# Tuning a minibinder against a Thalassomonas beta-1,4-galactosyltransferase

The starting design was a 91-residue, four-helix minibinder that sat across a largely helical face of its target, beta-1,4-galactosyltransferase from Thalassomonas.

Target sequence: MIFVTVGTFYFDPLIKALDALVAKGVIKEKVICQIGKGRYEPSHCEYFRYTQEIEPYIAQADLVICHGGTGSVLNLLLEEKKFLAVANTELADDHQTEFLSALAKDVPISWIRDLNKLEQVLVGGNIQPLPLSEYDFFNYNLCSDLVDFIKA

Starting design: MSEREELREELRRLIKQYRATSDPDEREDIAADMLFGFAEVVKLLPGNPAYQVQYLFLLDAGYALKAKDPGYPKKARELVLKIVDEVVANV

Structure prediction before any mutation:
């Protein structure tokens, strides 16, 4: 099963692109989409807007396709999930691209900005789970640096 | 007063408020303000190679907690609150 999440906002171009790939038989797995506030309702994927518990969907997924929200990506890294992050460029600024490109300097995440690359990455890409412990960017002395600054 | 000293004084004030407040909603609101301040500290620390990722993460977490965003994942929320509690415990 592939789980797709755009969070609680919207990312209709991603949902449309995935729906089309299922319709064409490129994606053969069951696809479940969290579409948030999106207006596009896929015809070839199961979907919902909101849930109190997203964790069962993530746990059952063999692959997660997510937007580039910092909380969503961090959660998938902490779960050690196989995922593809797609930067949502429909937001007011390019915040998700900035985050994903900065993270990719230290963590070999699978991510795209251009939806024209979606099929290529899903068919021929080598998306691997990433153990967060090997890329300990959140434990890089953050708490001690903050404490030292505040006490100075 | 320097930018660093103003930020330091603001964070010390927020920590005092956090320690003195028992209401969970008020504590989370104060925690959100601390996360914004932590993001600013990270930008000021020279030689932090992870600062861009940490800055964006802390900033977004602050906004998510302030807005009580139901879409902010549980594990991410738990991690940022653990960071707040650890800093408060050691200052």

Helices 1 and 2 and the end of helix 4 gathered around the target's hydrophobic L146, V147, F149 and I150. Helix 3 lay along target F99, A102 and L103, while the following loop and the start of helix 4 covered target G71 through E79.

All structures and outcomes here came from computation, with nothing measured at the bench. Each mutant was built on the working design, meaning the best so far, and only improvements were carried forward. Residues belong to the binder unless marked as the target's.

## 1. R8F, L45E, P49L

R8 hydrogen-bonded to the backbone of target F149 and touched target I150 and A152; L45 met target D145, and P49 target Y140. Given these mutations, the binder was predicted to bind worse.

F8 and E45 touched only target F149, and L49 shifted to target K105. Phenylalanine cannot replace arginine's side-chain hydrogen bond, which may explain part of the loss.

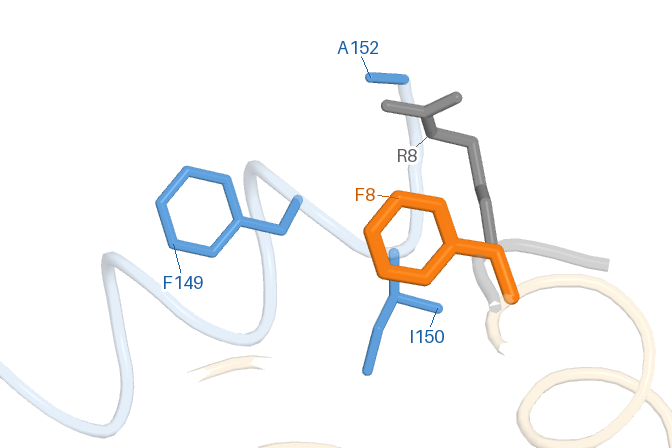
R8F beside target F149, I150 and A152, with the old side chain gray, the new one orange and target residues blue. Each close-up shows one of several predicted models, with close polar atoms joined by dashes; the discussion ignores those that don't recur across predictions.

## 2. P73S, V87I

Loop residue P73 rested on target G71 and N75, and V87 in helix 4 on target C143, L146 and V147. Once the binder took on this pair, its modelled engagement was severely impaired.

I87 kept the same partners, but S73 lost target G71. Proline restricts the backbone, so serine may have loosened the loop.

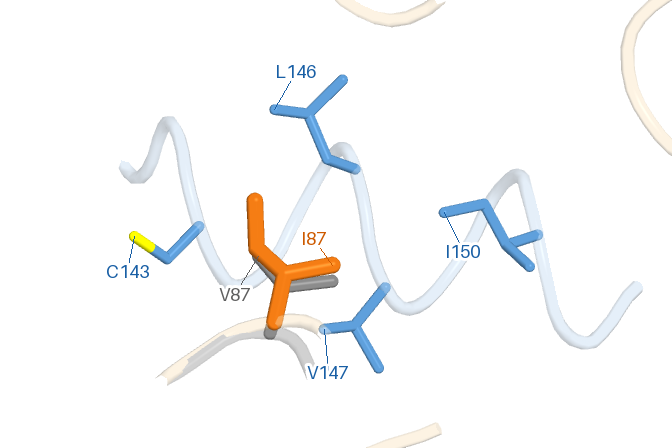
V87I among target C143, L146, V147 and I150.

## 3. R4E, A50S, I83W

This mutant altered R4, which lay against target F149, A50, which grazed target Y140, and I83, which met target C143. Predicted binding was essentially unaffected.

E4 retained its partner, S50 brushed target D106, and W83 reached target F138, L142 and L146. Contacts lost elsewhere along helix 4 perhaps offset the larger ring's gains.

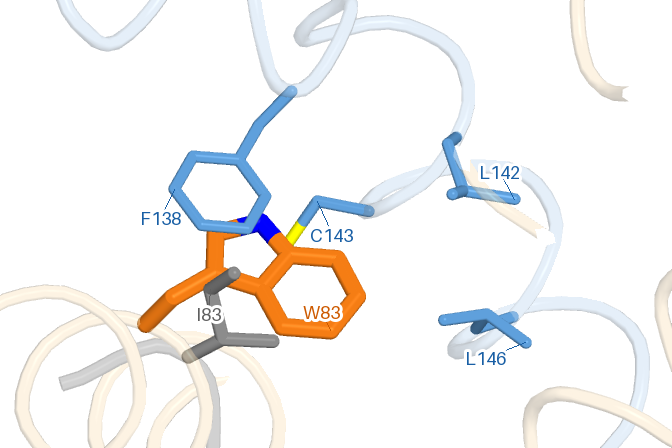
I83W with target F138, L142, C143 and L146.

## 4. L56Q, D60N, P73R

On helix 3, L56 contacted target H95, E98 and F99, and D60 hydrogen-bonded to target T70 and H95. P73 sat on target G71 and N75. The variant was predicted to leave the binder far less able to bind.

Q56 and N60 hardly reached the target. R73 formed a salt bridge with target E79 but left target G71, and that charge pair apparently could not repay the lost packing and hydrogen bonds.

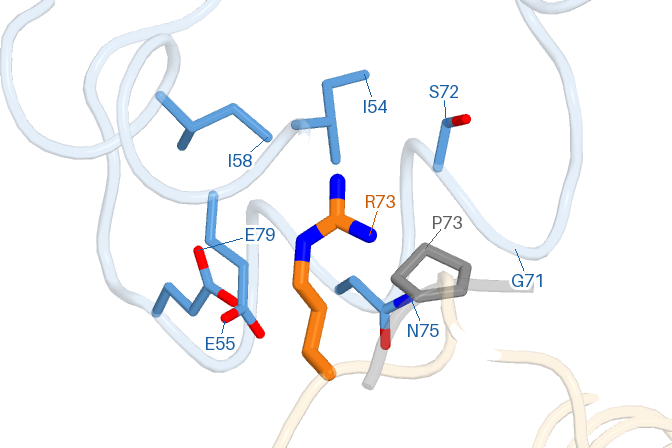
P73R near target E55, G71, N75 and E79.

## 5. A50R, V53A

Early in helix 3, A50 skimmed target Y140, while V53 leaned on target A102, L103 and F137. The bottom line was improved predicted binding, and this became the working design.

R50 made a salt bridge with target D106 and touched target F137, while A53 settled against target F99, A102 and L103. Either charge pairing or a closer fit of the smaller side chain could have helped.

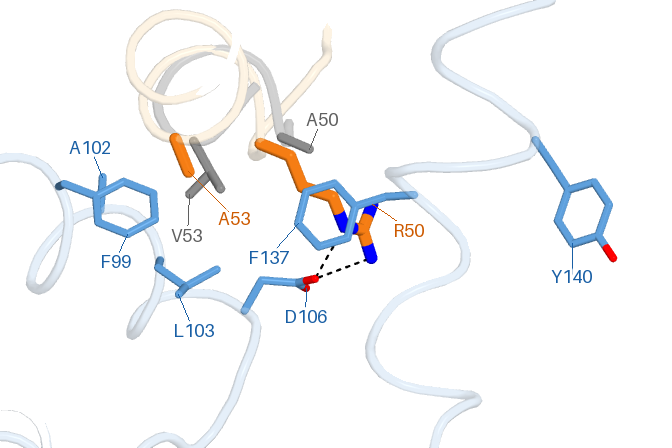
V53A and A50R facing target F99, A102, L103, D106 and F137.

## 6. R8W, L56R, Y72Q

R8 bonded to the backbone of target F149, L56 touched target E98 and F99, and Y72 covered target G71. With these mutations acquired, the complex was expected to be less stable.

W8 found backbone hydrogen bonds at target I150 and A152, although R12 lost its bond to the latter. R56 bonded to target H95, and Q72 had no lasting contact. Removing the loop's aromatic ring was one plausible cost.

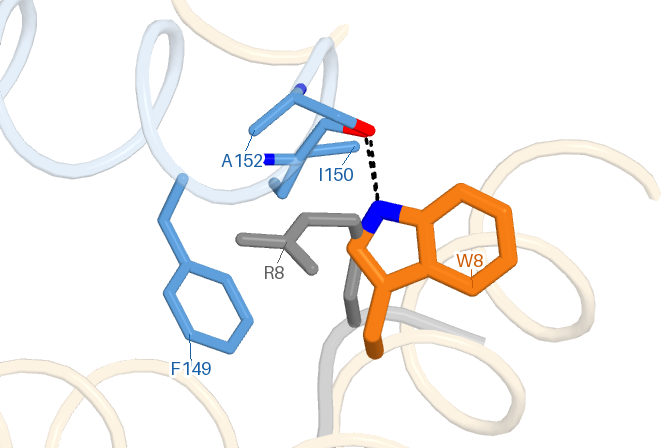
R8W next to target F149, I150 and A152.

## 7. V41A, Y72F

V41 in helix 2 touched target L146 and F149, and Y72 lay over target G71. Given both mutations, the binder was predicted to bind about the same.

A41 kept only target F149, while F72 stayed on target G71. Neither valine's extra bulk nor tyrosine's hydroxyl seemed essential here.

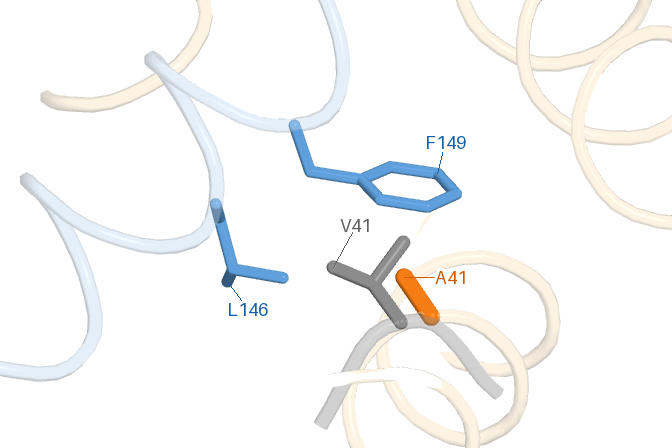
V41A opposite target L146 and F149.

## 8. V41A, R50Q, G71Y

V41 met target L146 and F149, R50 paired with target D106, and the binder's own G71 just brushed target T8. When the binder took on these mutations, its computed engagement was enhanced, and all three entered the working design.

Y71 spread from the loop across target T8, Y50, T51 and Q52. Q50 gave up the salt bridge and A41 again lost target L146, so the new aromatic patch was the likeliest contributor, though it was never tested alone.

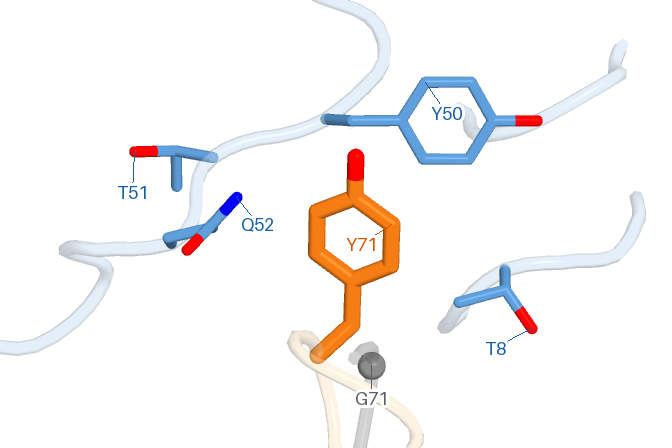
G71Y with target T8, Y50, T51 and Q52.

## 9. L58W, E86D

Here the changes fell on L58 in helix 3, which had no consistent partner, and E86 in helix 4, which touched target C143. Predicted binding was diminished.

W58 reached target L142 and L146, but its neighbour F57 lost target F99 and F138, and the shorter D86 fell out of contact. The bulky indole may have disturbed how helix 3 sat.

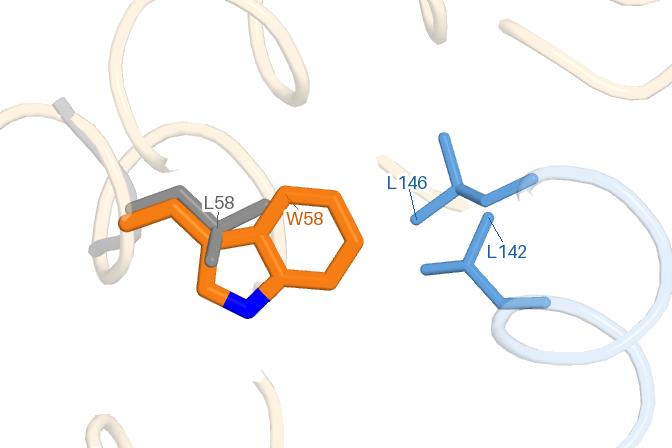
L58W beside target L142 and L146.

## 10. K75I, E86N

In helix 4, K75 touched target L78, formed a salt bridge with target E79 and bonded through its backbone to target N75; E86 met target C143. The verdict was poorer predicted binding.

I75 still touched target L78 and E79 but made neither polar interaction, and N86 scarcely reached its partner. Losing the charge pair probably contributed, although this mutant shared the loss of E86 with the previous one.

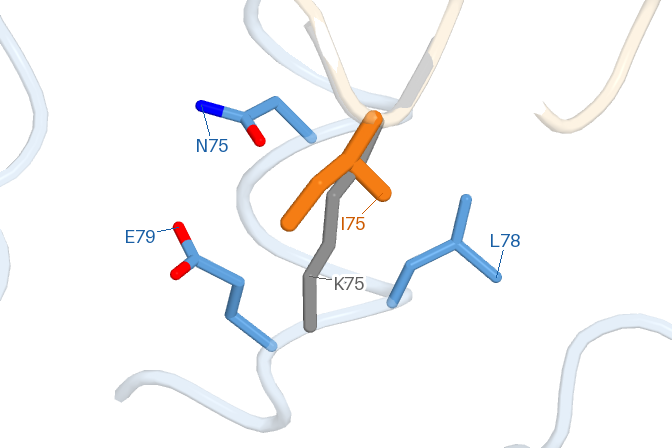
K75I near target N75, L78 and E79.

## 11. L45Y, Q50Y, P73T

L45 rested on target F149, Q50 grazed target D106, and P73 covered target G71 and N75. The upshot was much poorer predicted binding.

Y45 added target D145, and the binder's Y50 lay against target D106, F137 and Y140. However, T73 lost target G71, and Y51 came away from target L142 and D145. These losses apparently outweighed the added aromatic surface.

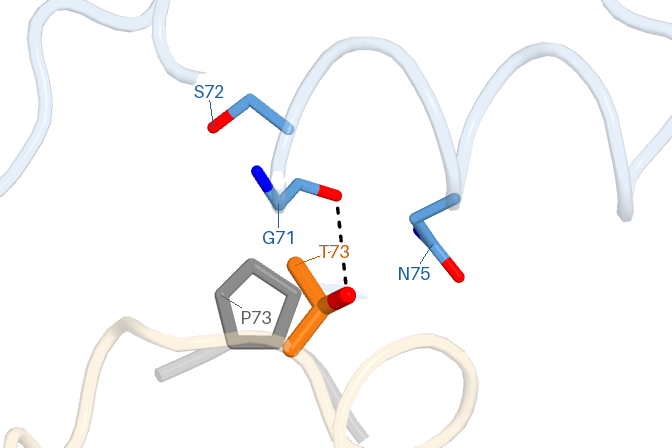
P73T alongside target G71, S72 and N75.

## 12. D29E, Q52H, Q54W

D29 in helix 2 had no regular target contact. In helix 3, Q52 hydrogen-bonded to target E98, and Q54 touched target F137 and L142. With these mutations, the complex was expected to be about as stable as before.

E29 remained unengaged, H52 preserved the hydrogen bond, and W54 added target Y140. F57 lost some packing, possibly cancelling any gain.

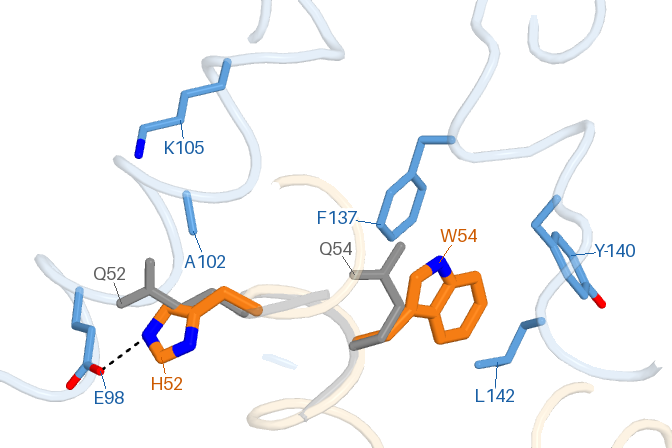
Q54W and Q52H with target E98, A102, F137, Y140 and L142.

## 13. A53M, P73A, E86F

A53 nestled against target F99, A102 and L103, P73 against target G71 and N75, and E86 against target C143. Given this trio, the binder was predicted to bind far worse.

M53 added target F137 and F86 added target V147, while A73 lost target G71. A looser loop, crowding at position 53, or both could have been responsible.

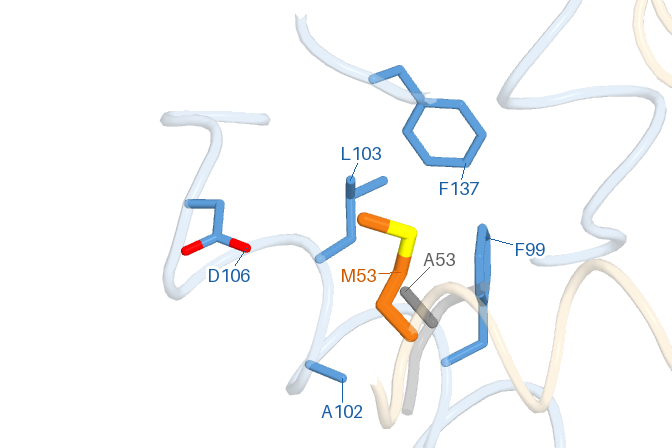
A53M among target F99, A102, L103 and F137.

## 14. R4V, A76F

R4 only skimmed target F149, and A76 in helix 4 sat against target G71. After the binder took on both mutations, its modelled engagement was sharply impaired.

V4 touched target F149, and F76 contacted target G71, L74, N75, L78 and F138. Yet A53 lost target L103 and F57 lost target T70, suggesting that the ring wedged into a tight space and displaced helix 3.

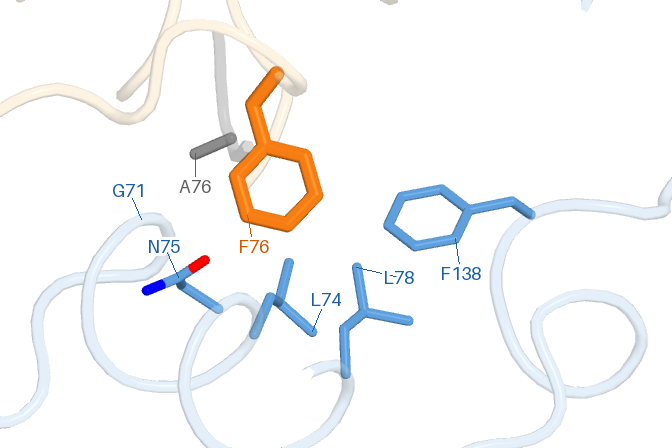
A76F amid target G71, L74, N75, L78 and F138.

## 15. A53V, Y71K, Y72F

This mutant changed A53, beside target F99, A102 and L103; Y71, on target T8, Y50, T51 and Q52; and Y72, on target G71. Predicted binding was greatly diminished.

V53 traded target F99 for target F137, and F72 made only a glancing contact. K71 kept target T8 and bonded to the backbone of target T51, but covered less of the patch. Undoing features of both earlier gains probably explained the drop.

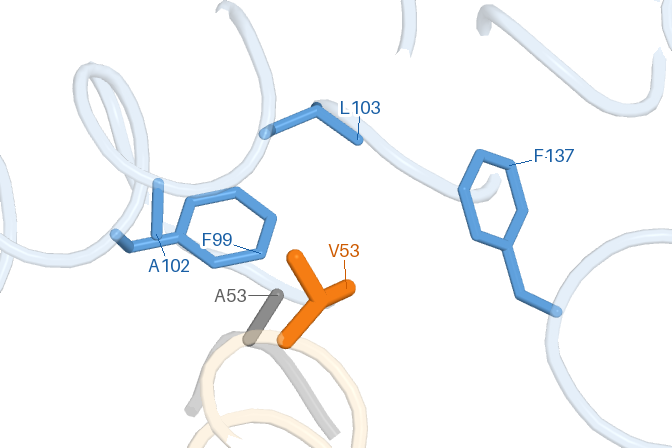
A53V facing target F99, A102, L103 and F137.

## 16. L56R, K82F

L56 touched target E98 and F99, and K82 in helix 4 formed a salt bridge with target E134. The variant was predicted to leave the binder about as able to bind.

R56 lay against target T70, H95 and F99 and hydrogen-bonded to the histidine, while F82 disengaged. The effects may have balanced, or both may have been small.

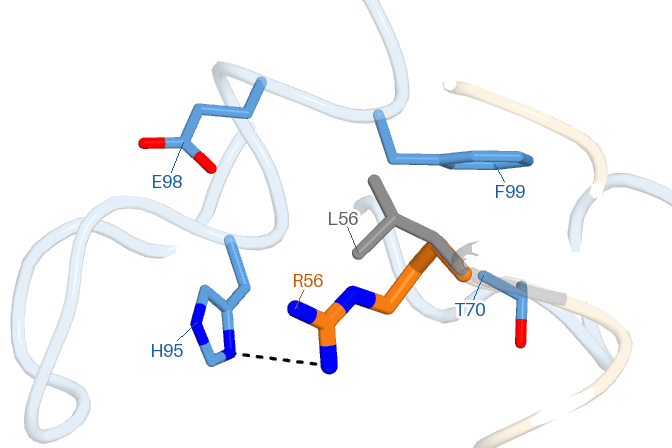
L56R with target T70, H95, E98 and F99.

## What this target wants

The best design was mutant 8, which differed from the start by V41A, A50Q, V53A and G71Y. It was predicted to bind far better than the starting design, with a confidently modelled interface.

Final design: MSEREELREELRRLIKQYRATSDPDEREDIAADMLFGFAEAVKLLPGNPQYQAQYLFLLDAGYALKAKDPYYPKKARELVLKIVDEVVANV

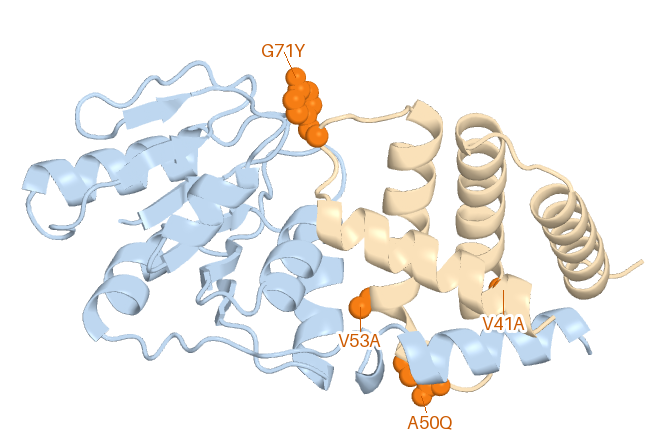
The whole final complex, with the target pale blue, the binder pale orange and side chains that differ from the start as orange spheres.

Because mutations always came in groups, preferences at single positions are inferences. The predictions favored a loop with tyrosine at 71, an aromatic ring at 72 and proline at 73; every mutant that replaced this proline fared far worse. They also favored small side chains at 53 and 76, where binder helices lay close to the target's.

Hydrophobic L11, I15, F38 and V87 covered the target's last helix, while F57 lay against target L74, F99 and F138. Around them, the favored designs kept R8 and R12 bonded to the target's terminal backbone, D60 bonded to target T70, K75 paired with target E79, and E86 against target C143.

The predictions argued against stripping those polar anchors, loosening the loop, or adding bulk at 53, 58 or 76, where new contacts came with losses elsewhere.